Scientist: How does a small protein grip a site where greasy methionines and aromatic rings lie among charged side chains? It has to cover the former without burying the latter unpaired. The target is a bacterial nuclear transport factor 2 family protein, and the binder is a 66-residue minibinder.

The target sequence is: MEQNEIIETSKNYPLAFKSMDVSLIDVFFAKNATKTGFMYNYESGSWMDISTVEITEIKNWVTDYNKSDIMPDSEAKVEILDQQDRIAVVKVEMDWAPNRKGCDYLFLVKEDTWLIDKILWQSIL

The starting binder is: SLDNYEIRLRVERDGELARVTGFLYDKDGELVSEIAFAFAAEEVEASLGFARMEASWHFNSVLARQ

Backbone model:
Amino acid sequence: MEQNEIIETSKNYPLAFKSMDVSLIDVFFAKNATKTGFMYNYESGSWMDISTVEITEIKNWVTDYNKSDIMPDSEAKVEILDQQDRIAVVKVEMDWAPNRKGCDYLFLVKEDTWLIDKILWQSIL
Amino acid sequence: SLDNYEIRLRVERDGELARVTGFLYDKDGELVSEIAFAFAAEEVEASLGFARMEASWHFNSVLARQ
């Protein structure tokens, strides 16, 4: 039952982008959530330096990310890596665009419901 | 944060690819960074949201180094 909610929360992250539905970010992310990680630049053939974005920027991206149907129809792979009473770690693998696969480690916190508080991610080559 | 910056994109079709040059300007209009990348796109205009997101990661990375 708790695991079902953790999985549901985690799936709504890529679903928000696919559906361009900002309300999913508002519902399933903690108020001050951040995403930190490494994007690979395929043009230069190198990794960008680590960077952090805040929930406001994530919401801005969600609004029009998938307007062109850039996201493939593949489903996200969601796996609970660890779960405690008030925190959980979930691995999400997703095709964000053709040749743009990502691995996101989601760190969830339990408030009234399970919320995404932090994402640590990288491109998968 | 990109709050006090403006991203401008130049997007050109190259066969089945969209090739992007992103430009980061500060609040005084000075160019502070550029990024180049490409992705498969059927319609360039509809893909600007994705292009802006990818450019944003680069520019956030550049600003974090400072």

Colleague: All the structures and binding outcomes here are computed, not measured. At the start, the binder's helix lays Phe50, Met53 and Trp57 against a surface that includes target Met39, Trp61 and Tyr65. Binder Glu54 and Arg65 form salt bridges with target Arg100 and Asp49, respectively.

Scientist: In the binder's helix, Ser47 hydrogen-bonds to target Ser68, and His58 rests on target Met48. Should S47H/H58I go into affinity maturation?

Colleague: No; it is predicted to undermine binding. Binder Ile58 still meets target Met48, while His47 trades the hydrogen bond for contact with target Ile70. Binder Met53 also leaves target Met39. The helix may sit less snugly, though neither replacement can be blamed alone.

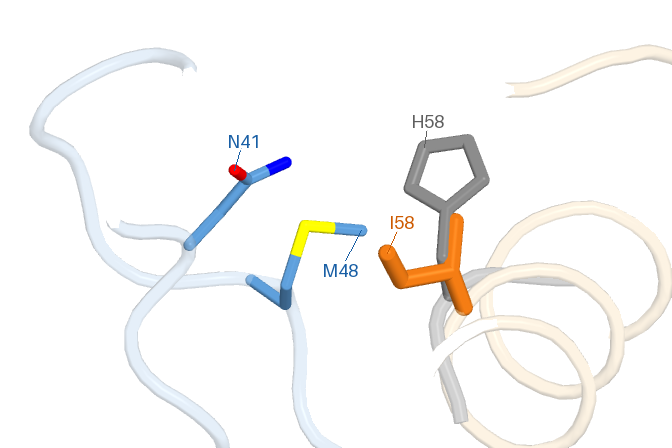
H58I beside target Asn41 and Met48, with the old side chain gray, the new one orange and target residues blue. These views use one predicted model apiece and draw its polar contacts as dashes; the discussion ignores those that don't recur across predictions.

Scientist: Binder Ala46 touches target Ser68, and Ser61, further along the helix, hydrogen-bonds to the backbone of target Asp49. Does A46G/S61W make the binder less sticky?

Colleague: Yes, far less sticky by prediction. The mutant has no reliable placement on the target. Glycine may loosen the helix, or tryptophan may be too large for serine's space.

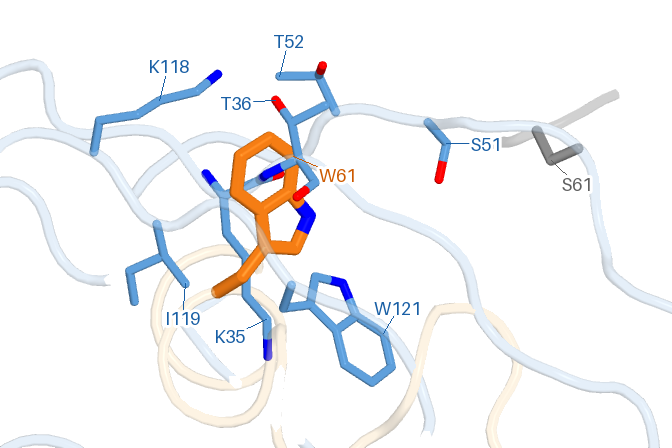
S61W laid onto the earlier pose, near target Lys35, Ser51 and Trp121.

Scientist: Binder Met53 lies against target Met39, Trp61 and Tyr65, while its neighbor Glu54 touches target Met39 and pairs with Arg100. Give me a call on M53F/E54Q: keep, cut or indifferent?

Colleague: Indifferent; predicted binding is about flat, so the starting design stays. Binder Phe53 meets the same partners, and Gln54 retains target Met39 without the salt bridge. That bridge may be dispensable, or the replacements may offset each other.

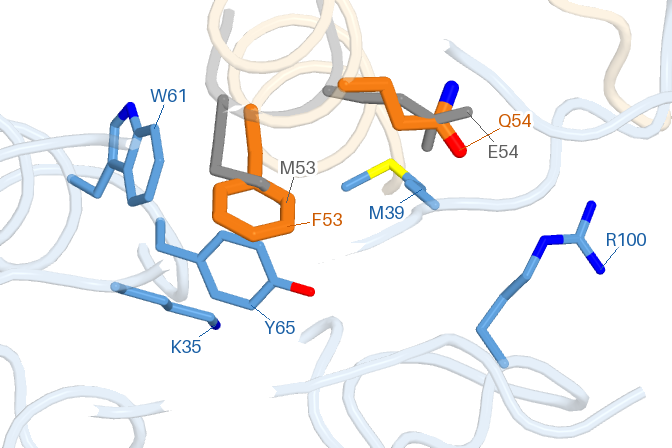
M53F/E54Q with target Met39, Trp61, Tyr65 and Arg100.

Scientist: Binder Ala46 contacts target Ser68, and helix residue Ser56 sits against target Trp61. Which way does A46G/S56Y shift affinity?

Colleague: Downward; computed affinity drops sharply, and no dependable pose emerges. Tyrosine could crowd target Trp61, but this mutant shares Gly46 with an earlier poor one, so a floppier helix is also plausible.

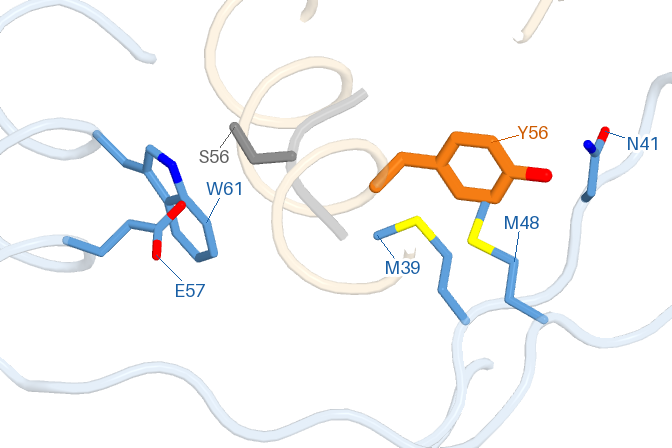
S56Y laid onto the earlier pose, near target Met39, Glu57 and Trp61.

Scientist: Binder Trp57 nestles among target Lys35, Met39, Ser51, Val53, Trp61 and Trp121, and binder Glu54 bridges to target Arg100. Should E54W/W57V go forward?

Colleague: No; it is expected to weaken binding. The placement becomes uncertain. Valine probably cannot fill the space the indole ring leaves, and a tryptophan one turn away does not appear to compensate.

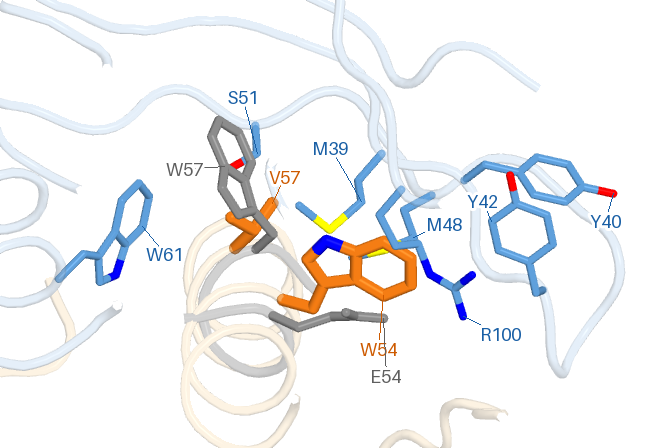
E54W/W57V with target Met39, Ser51, Trp61 and Arg100.

Scientist: Binder Asp3, in a loop, has no lasting target contact, and His58 leans on target Met48. With D3S/H58Y, is the binder less sticky?

Colleague: No, it is predicted to be stickier, and it becomes the best design so far. Binder Ser3 stays free, Tyr58 covers target Met48, and strand residue Ala36 gains a backbone hydrogen bond to target Asn41, although contacts with target Ser68 lapse. A larger aromatic face may suit methionine, but Ser3 could contribute indirectly.

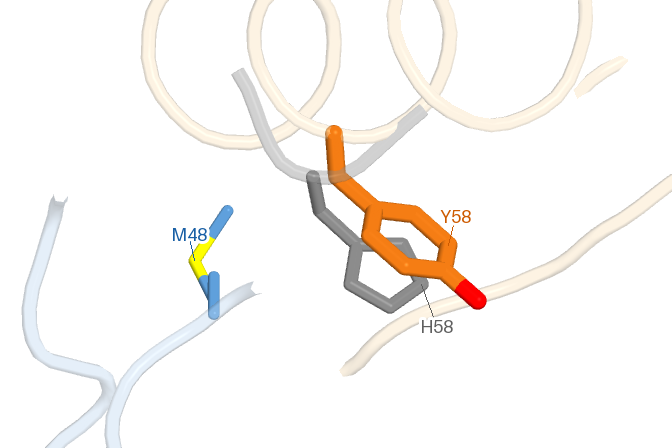
H58Y beside target Met48.

Scientist: In that design, binder Met53 touches target Trp61 and Tyr65, and Trp57 adds a backbone hydrogen bond with target Ser51 to its broad packing. Keep or cut M53F/W57F?

Colleague: Cut; modelled binding worsens greatly, with no trustworthy pose. Since M53F appears tolerated alongside E54Q, suspicion falls on binder position 57, where phenylalanine offers less surface than tryptophan.

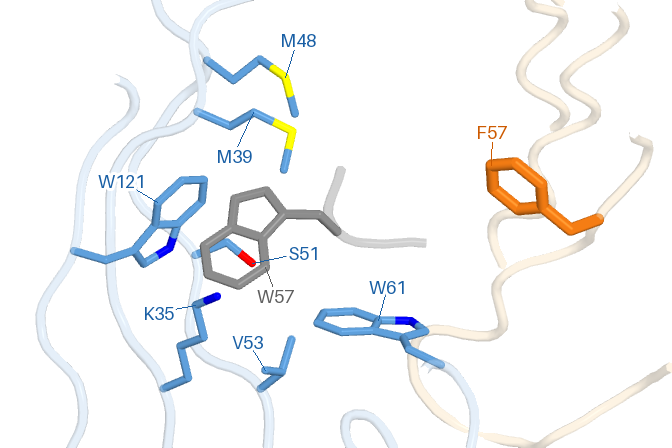
W57F laid onto the earlier pose, among target Lys35, Met39, Trp61 and Trp121.

Scientist: Binder Ile35, on the third strand, grazes target Asn41, and Glu54 still meets target Met39 and Arg100. Where does I35L/E54D move affinity?

Colleague: Steeply downward in the prediction, leaving no convincing complex. Aspartate is shorter and less comfortable in a helix, while leucine favors strands less than isoleucine does. Either could be responsible.

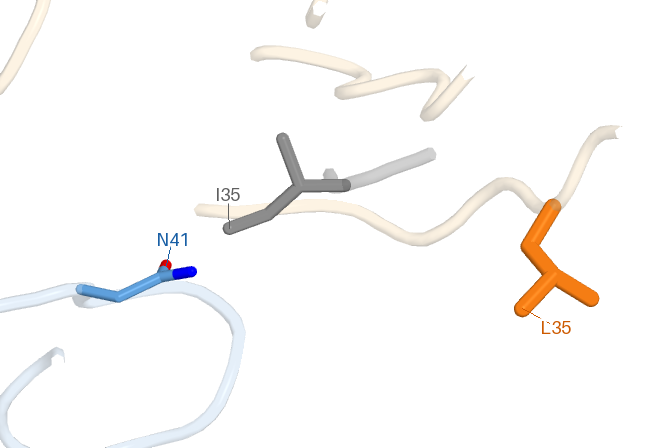
I35L laid onto the earlier pose, beside target Asn41.

Scientist: On that strand, binder Ala38 touches target Glu43 and makes a backbone hydrogen bond to target Arg100, the salt-bridge partner of binder Glu54. Does A38V/E54Q belong in the maturation round?

Colleague: Yes; it is predicted to boost binding, and both replacements carry forward. Binder Val38 keeps the backbone bond, and Gln54 keeps target Met39 but loses the bridge. Binder Phe39, Glu43 and Ala46 now reach target Arg100, Asn99 and Pro98, respectively, as contacts with target Asn41 fade. Valine may steady the strand, though its effect is not isolated.

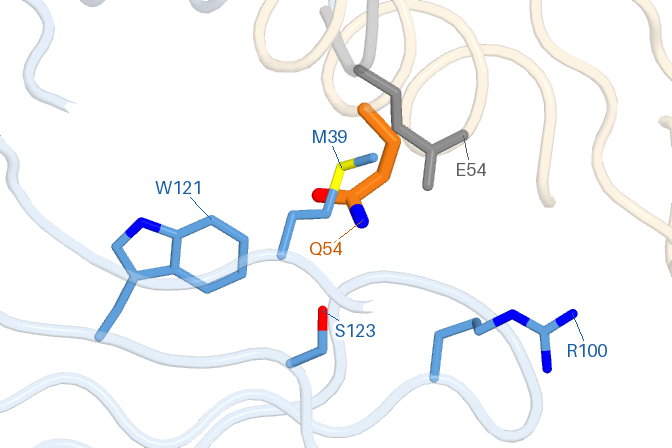
E54Q with target Met39, Arg100, Trp121 and Ser123.

Scientist: Binder Ala36 lies against target Glu43, and Gln54 against target Met39. What is your call on A36K/Q54I?

Colleague: Cut; predicted binding is much worse. Binder Lys36 only brushes target Glu43, forming no salt bridge. Ile54 retains target Met39, but the binder shifts and its strand lets go of target Arg100. Opposite charges presumably need suitable geometry to help.

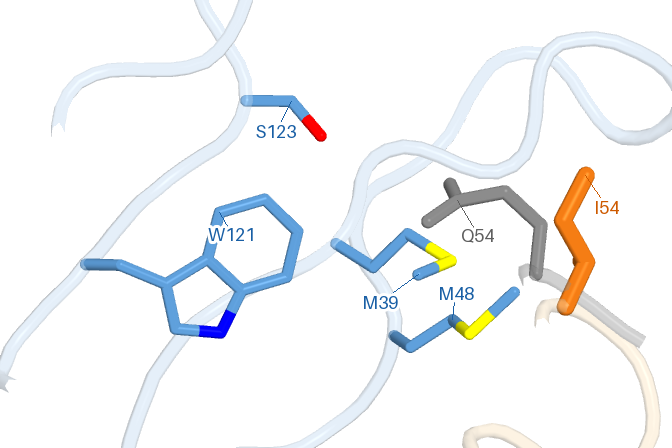
Q54I with target Met39, Met48, Trp121 and Ser123.

Scientist: Binder Ile35 skims target Met39, Asn41 and Glu43. The binder's own Glu43, in the helix, touches target Pro98 and hydrogen-bonds to Asn99. Which direction does I35A/E43R take affinity?

Colleague: Downward; a large drop is expected. Binder Ala35 loses contact, and in a shifted pose Arg43 bonds to the backbone of target Pro98 but presses against target Arg100. Repulsion between the arginines may contribute, as may trimming the isoleucine.

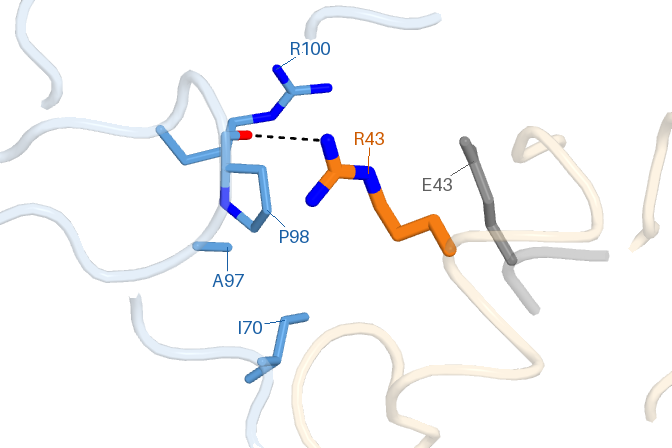
E43R near target Pro98 and Arg100, with the old binder laid onto the new pose.

Scientist: Binder Val38 has its backbone bond to target Arg100, and Ser56 now hydrogen-bonds to target Glu57 and Trp61. Is the V38D/S56F mutant less sticky?

Colleague: Yes, much less, as modelled. The binder moves, and Asp38 makes a backbone bond to target Glu43, bringing like charges together. Binder Phe56 touches target Val53, Glu57 and Trp61 without serine's hydrogen bonds. Both changes plausibly cost something.

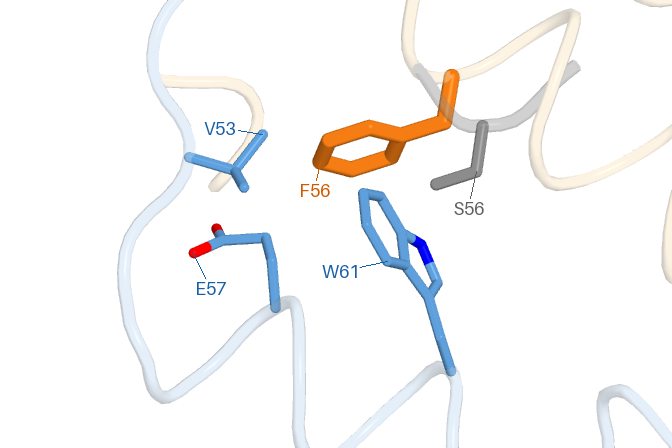
S56F with target Val53, Glu57 and Trp61.

Scientist: Binder Phe39, on the third strand, rests against target Arg100, and Ser56 has those same hydrogen bonds. Should F39M/S56T advance?

Colleague: No; it is predicted to undermine binding severely. The pose changes and binder Met39 has no stable partner. Thr56 touches target Glu57 and Trp61 but bonds to neither, suggesting that an added methyl can misalign a hydroxyl. The lost ring may matter too.

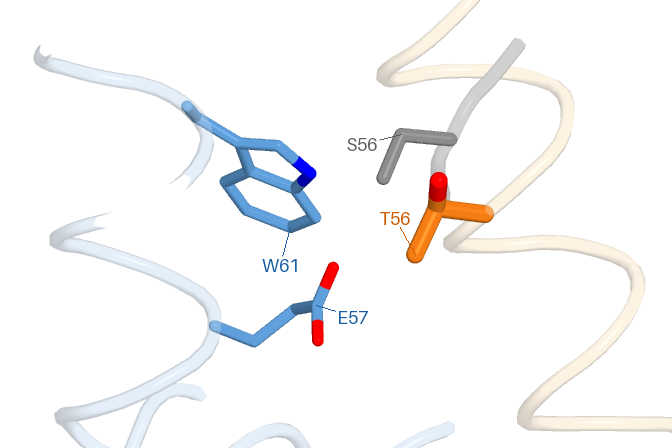
S56T beside target Glu57 and Trp61.

Scientist: Binder Leu2, in a loop, just reaches target Glu57, and helix residue Phe50 sits against target Trp96, Ala97 and Arg100. Keep, cut or indifferent on L2M/F50Y?

Colleague: Indifferent; computed binding is roughly level, and neither is adopted. Binder Met2 settles against target Glu57, and Tyr50 keeps phenylalanine's partners. The ring seems to do the work, with no evident benefit from the hydroxyl.

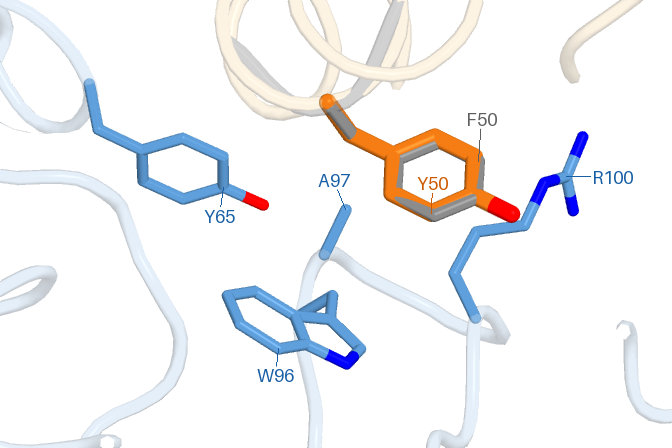
F50Y with target Tyr65, Trp96, Ala97 and Arg100.

Scientist: Binder Phe50 has those partners, and Met53 lies among target Phe17, Trp61, Tyr65 and Trp96. How does F50E/M53L shift affinity?

Colleague: Downward; predicted affinity drops. In an altered pose, binder Glu50 touches target Tyr65 and pairs with Arg100, while binder Leu53 keeps only target Trp61 and Tyr65. The new salt bridge apparently cannot repay the lost packing against aromatic rings.

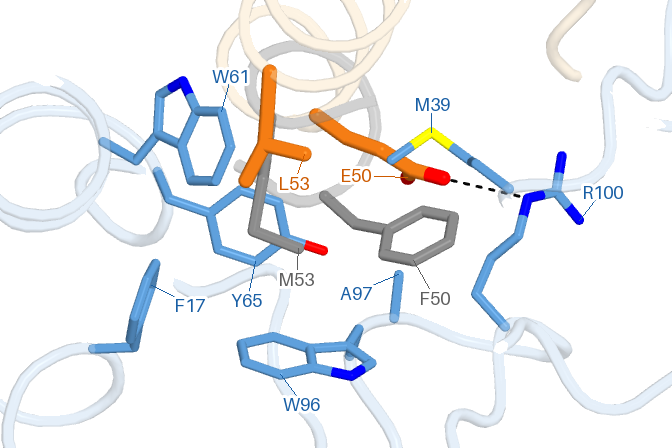
F50E/M53L with target Phe17, Trp61, Tyr65, Trp96 and Arg100.

Scientist: Binder Leu2 grazes target Glu57, and Val38 bonds through the backbone to target Arg100. Does L2V/V38S reduce stickiness?

Colleague: Yes, the prediction is a less sticky binder. Val2 remains marginal, while Ser38 keeps the backbone bond and adds a hydrogen bond to target Glu43. However, nearby binder residues lose contacts with target Pro98, Asn99 and Arg100, which may outweigh that gain.

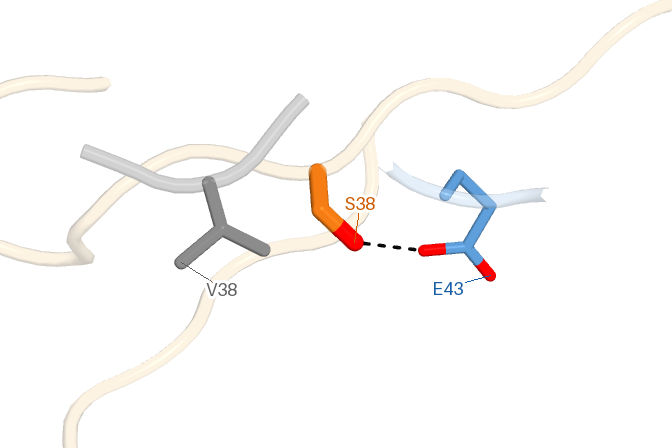
V38S beside target Glu43.

Scientist: Binder Ser47 lightly touches target Ala97 and Pro98, as Leu2 does target Glu57. Should L2A/S47E enter maturation?

Colleague: No; binding is expected to suffer greatly. Binder Ala2 loses contact, and Glu47 forms a salt bridge with target Arg100. The binder shifts, and its Val38 and Phe39 release that arginine, so the new pairing may compete with the existing arrangement.

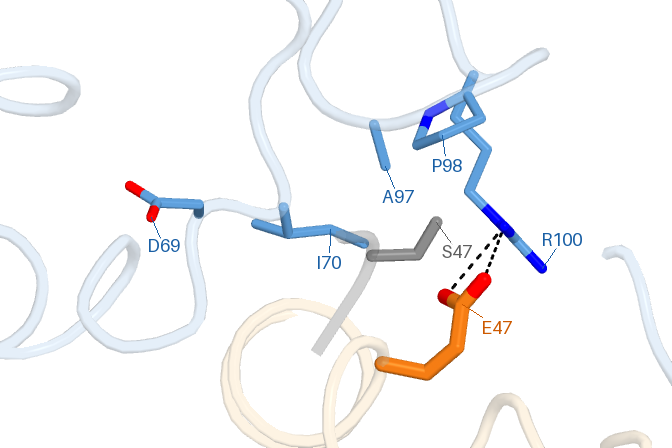
S47E with target Ala97, Pro98 and Arg100.

Scientist: Binder Phe39 leans on target Arg100, while helix residue Asn60 touches target Val53 and hydrogen-bonds to Glu57. Does F39Y/N60A leave the binder less sticky?

Colleague: No, it is modelled as stickier, making it the best design so far. Binder Tyr39 has no steady contact, and Ala60 only skims target Ser51, Thr52 and Val53. The pose shifts: binder Ser1 hydrogen-bonds to target Glu54, and Val38 moves its backbone bond from target Arg100 to Glu43. Alanine may stabilize the helix, but the contacts do not clearly explain the gain.

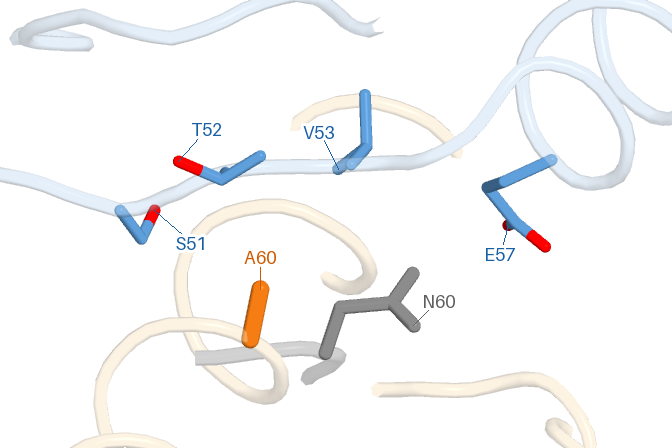
N60A with target Ser51, Thr52, Val53 and Glu57.

Scientist: Binder Ile7, on the first strand, brushes target Glu57, and helix residue Gly49 scarcely meets target Tyr65. Keep or cut I7L/G49Q?

Colleague: Cut; predicted binding worsens markedly. Binder Leu7 loses contact, while Gln49 reaches target Asp64, Tyr65 and Lys67. The hydrogen bonds from binder Ser1 and Val38 disappear, perhaps because the added bulk or the altered strand disturbs the fit.

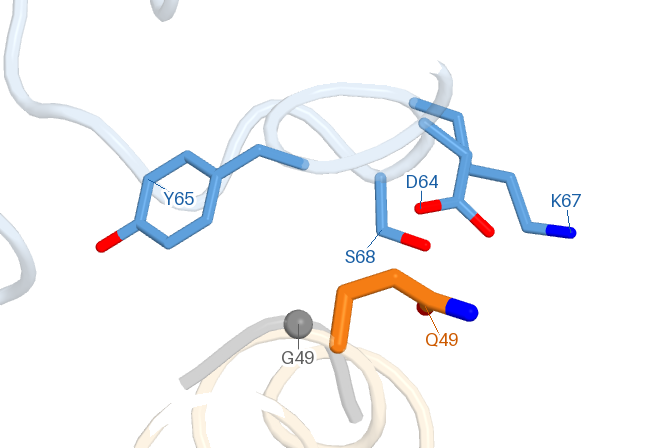
G49Q with target Asp64, Tyr65, Lys67 and Ser68.

Scientist: Which design comes out best overall?

Colleague: The one carrying D3S/A38V/F39Y/E54Q/H58Y/N60A. It is predicted to bind far better than the start, with a confidently modelled interface.

Its sequence is: SLSNYEIRLRVERDGELARVTGFLYDKDGELVSEIAFVYAAEEVEASLGFARMQASWYFASVLARQ

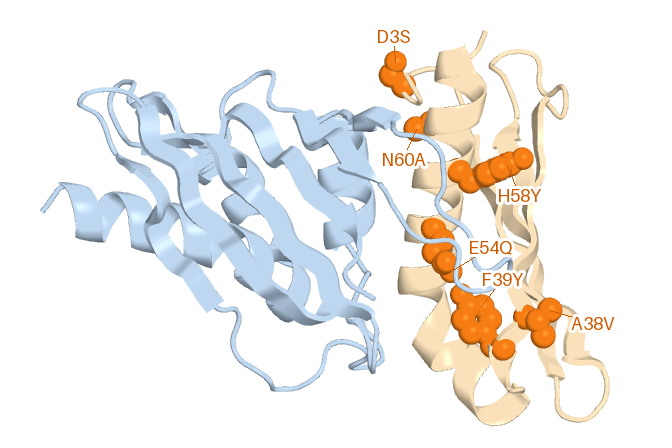
The final complex, with the target pale blue, the binder pale orange and side chains that differ from the start as orange spheres.

Scientist: So what does this target want from a binder?

Colleague: The predictions favor a helix with a broad hydrophobic face. On the binder, that means tryptophan at 57 against target Met39, Trp61 and Trp121, an aromatic ring at 50 beside target Trp96 and Arg100, and methionine, or possibly phenylalanine, at 53 against target Trp61 and Tyr65. Binder Tyr58 and Gln54 cover target Met48 and Met39.

Around that face, they favor a small serine at binder position 56, hydrogen-bonding to target Glu57 and Trp61, and small side chains at 49, 60 and 61. Binder Arg52 and Arg65 pair with target Glu57 and Asp49, and binder Val38 supplies a backbone bond from the strand.

They disfavor shrinking binder Trp57, enlarging Ser56, putting glycine at 46, bringing like charges together, or gaining a salt bridge to target Arg100 at the expense of packing. Because the replacements come in pairs, each preference at a single position remains an inference.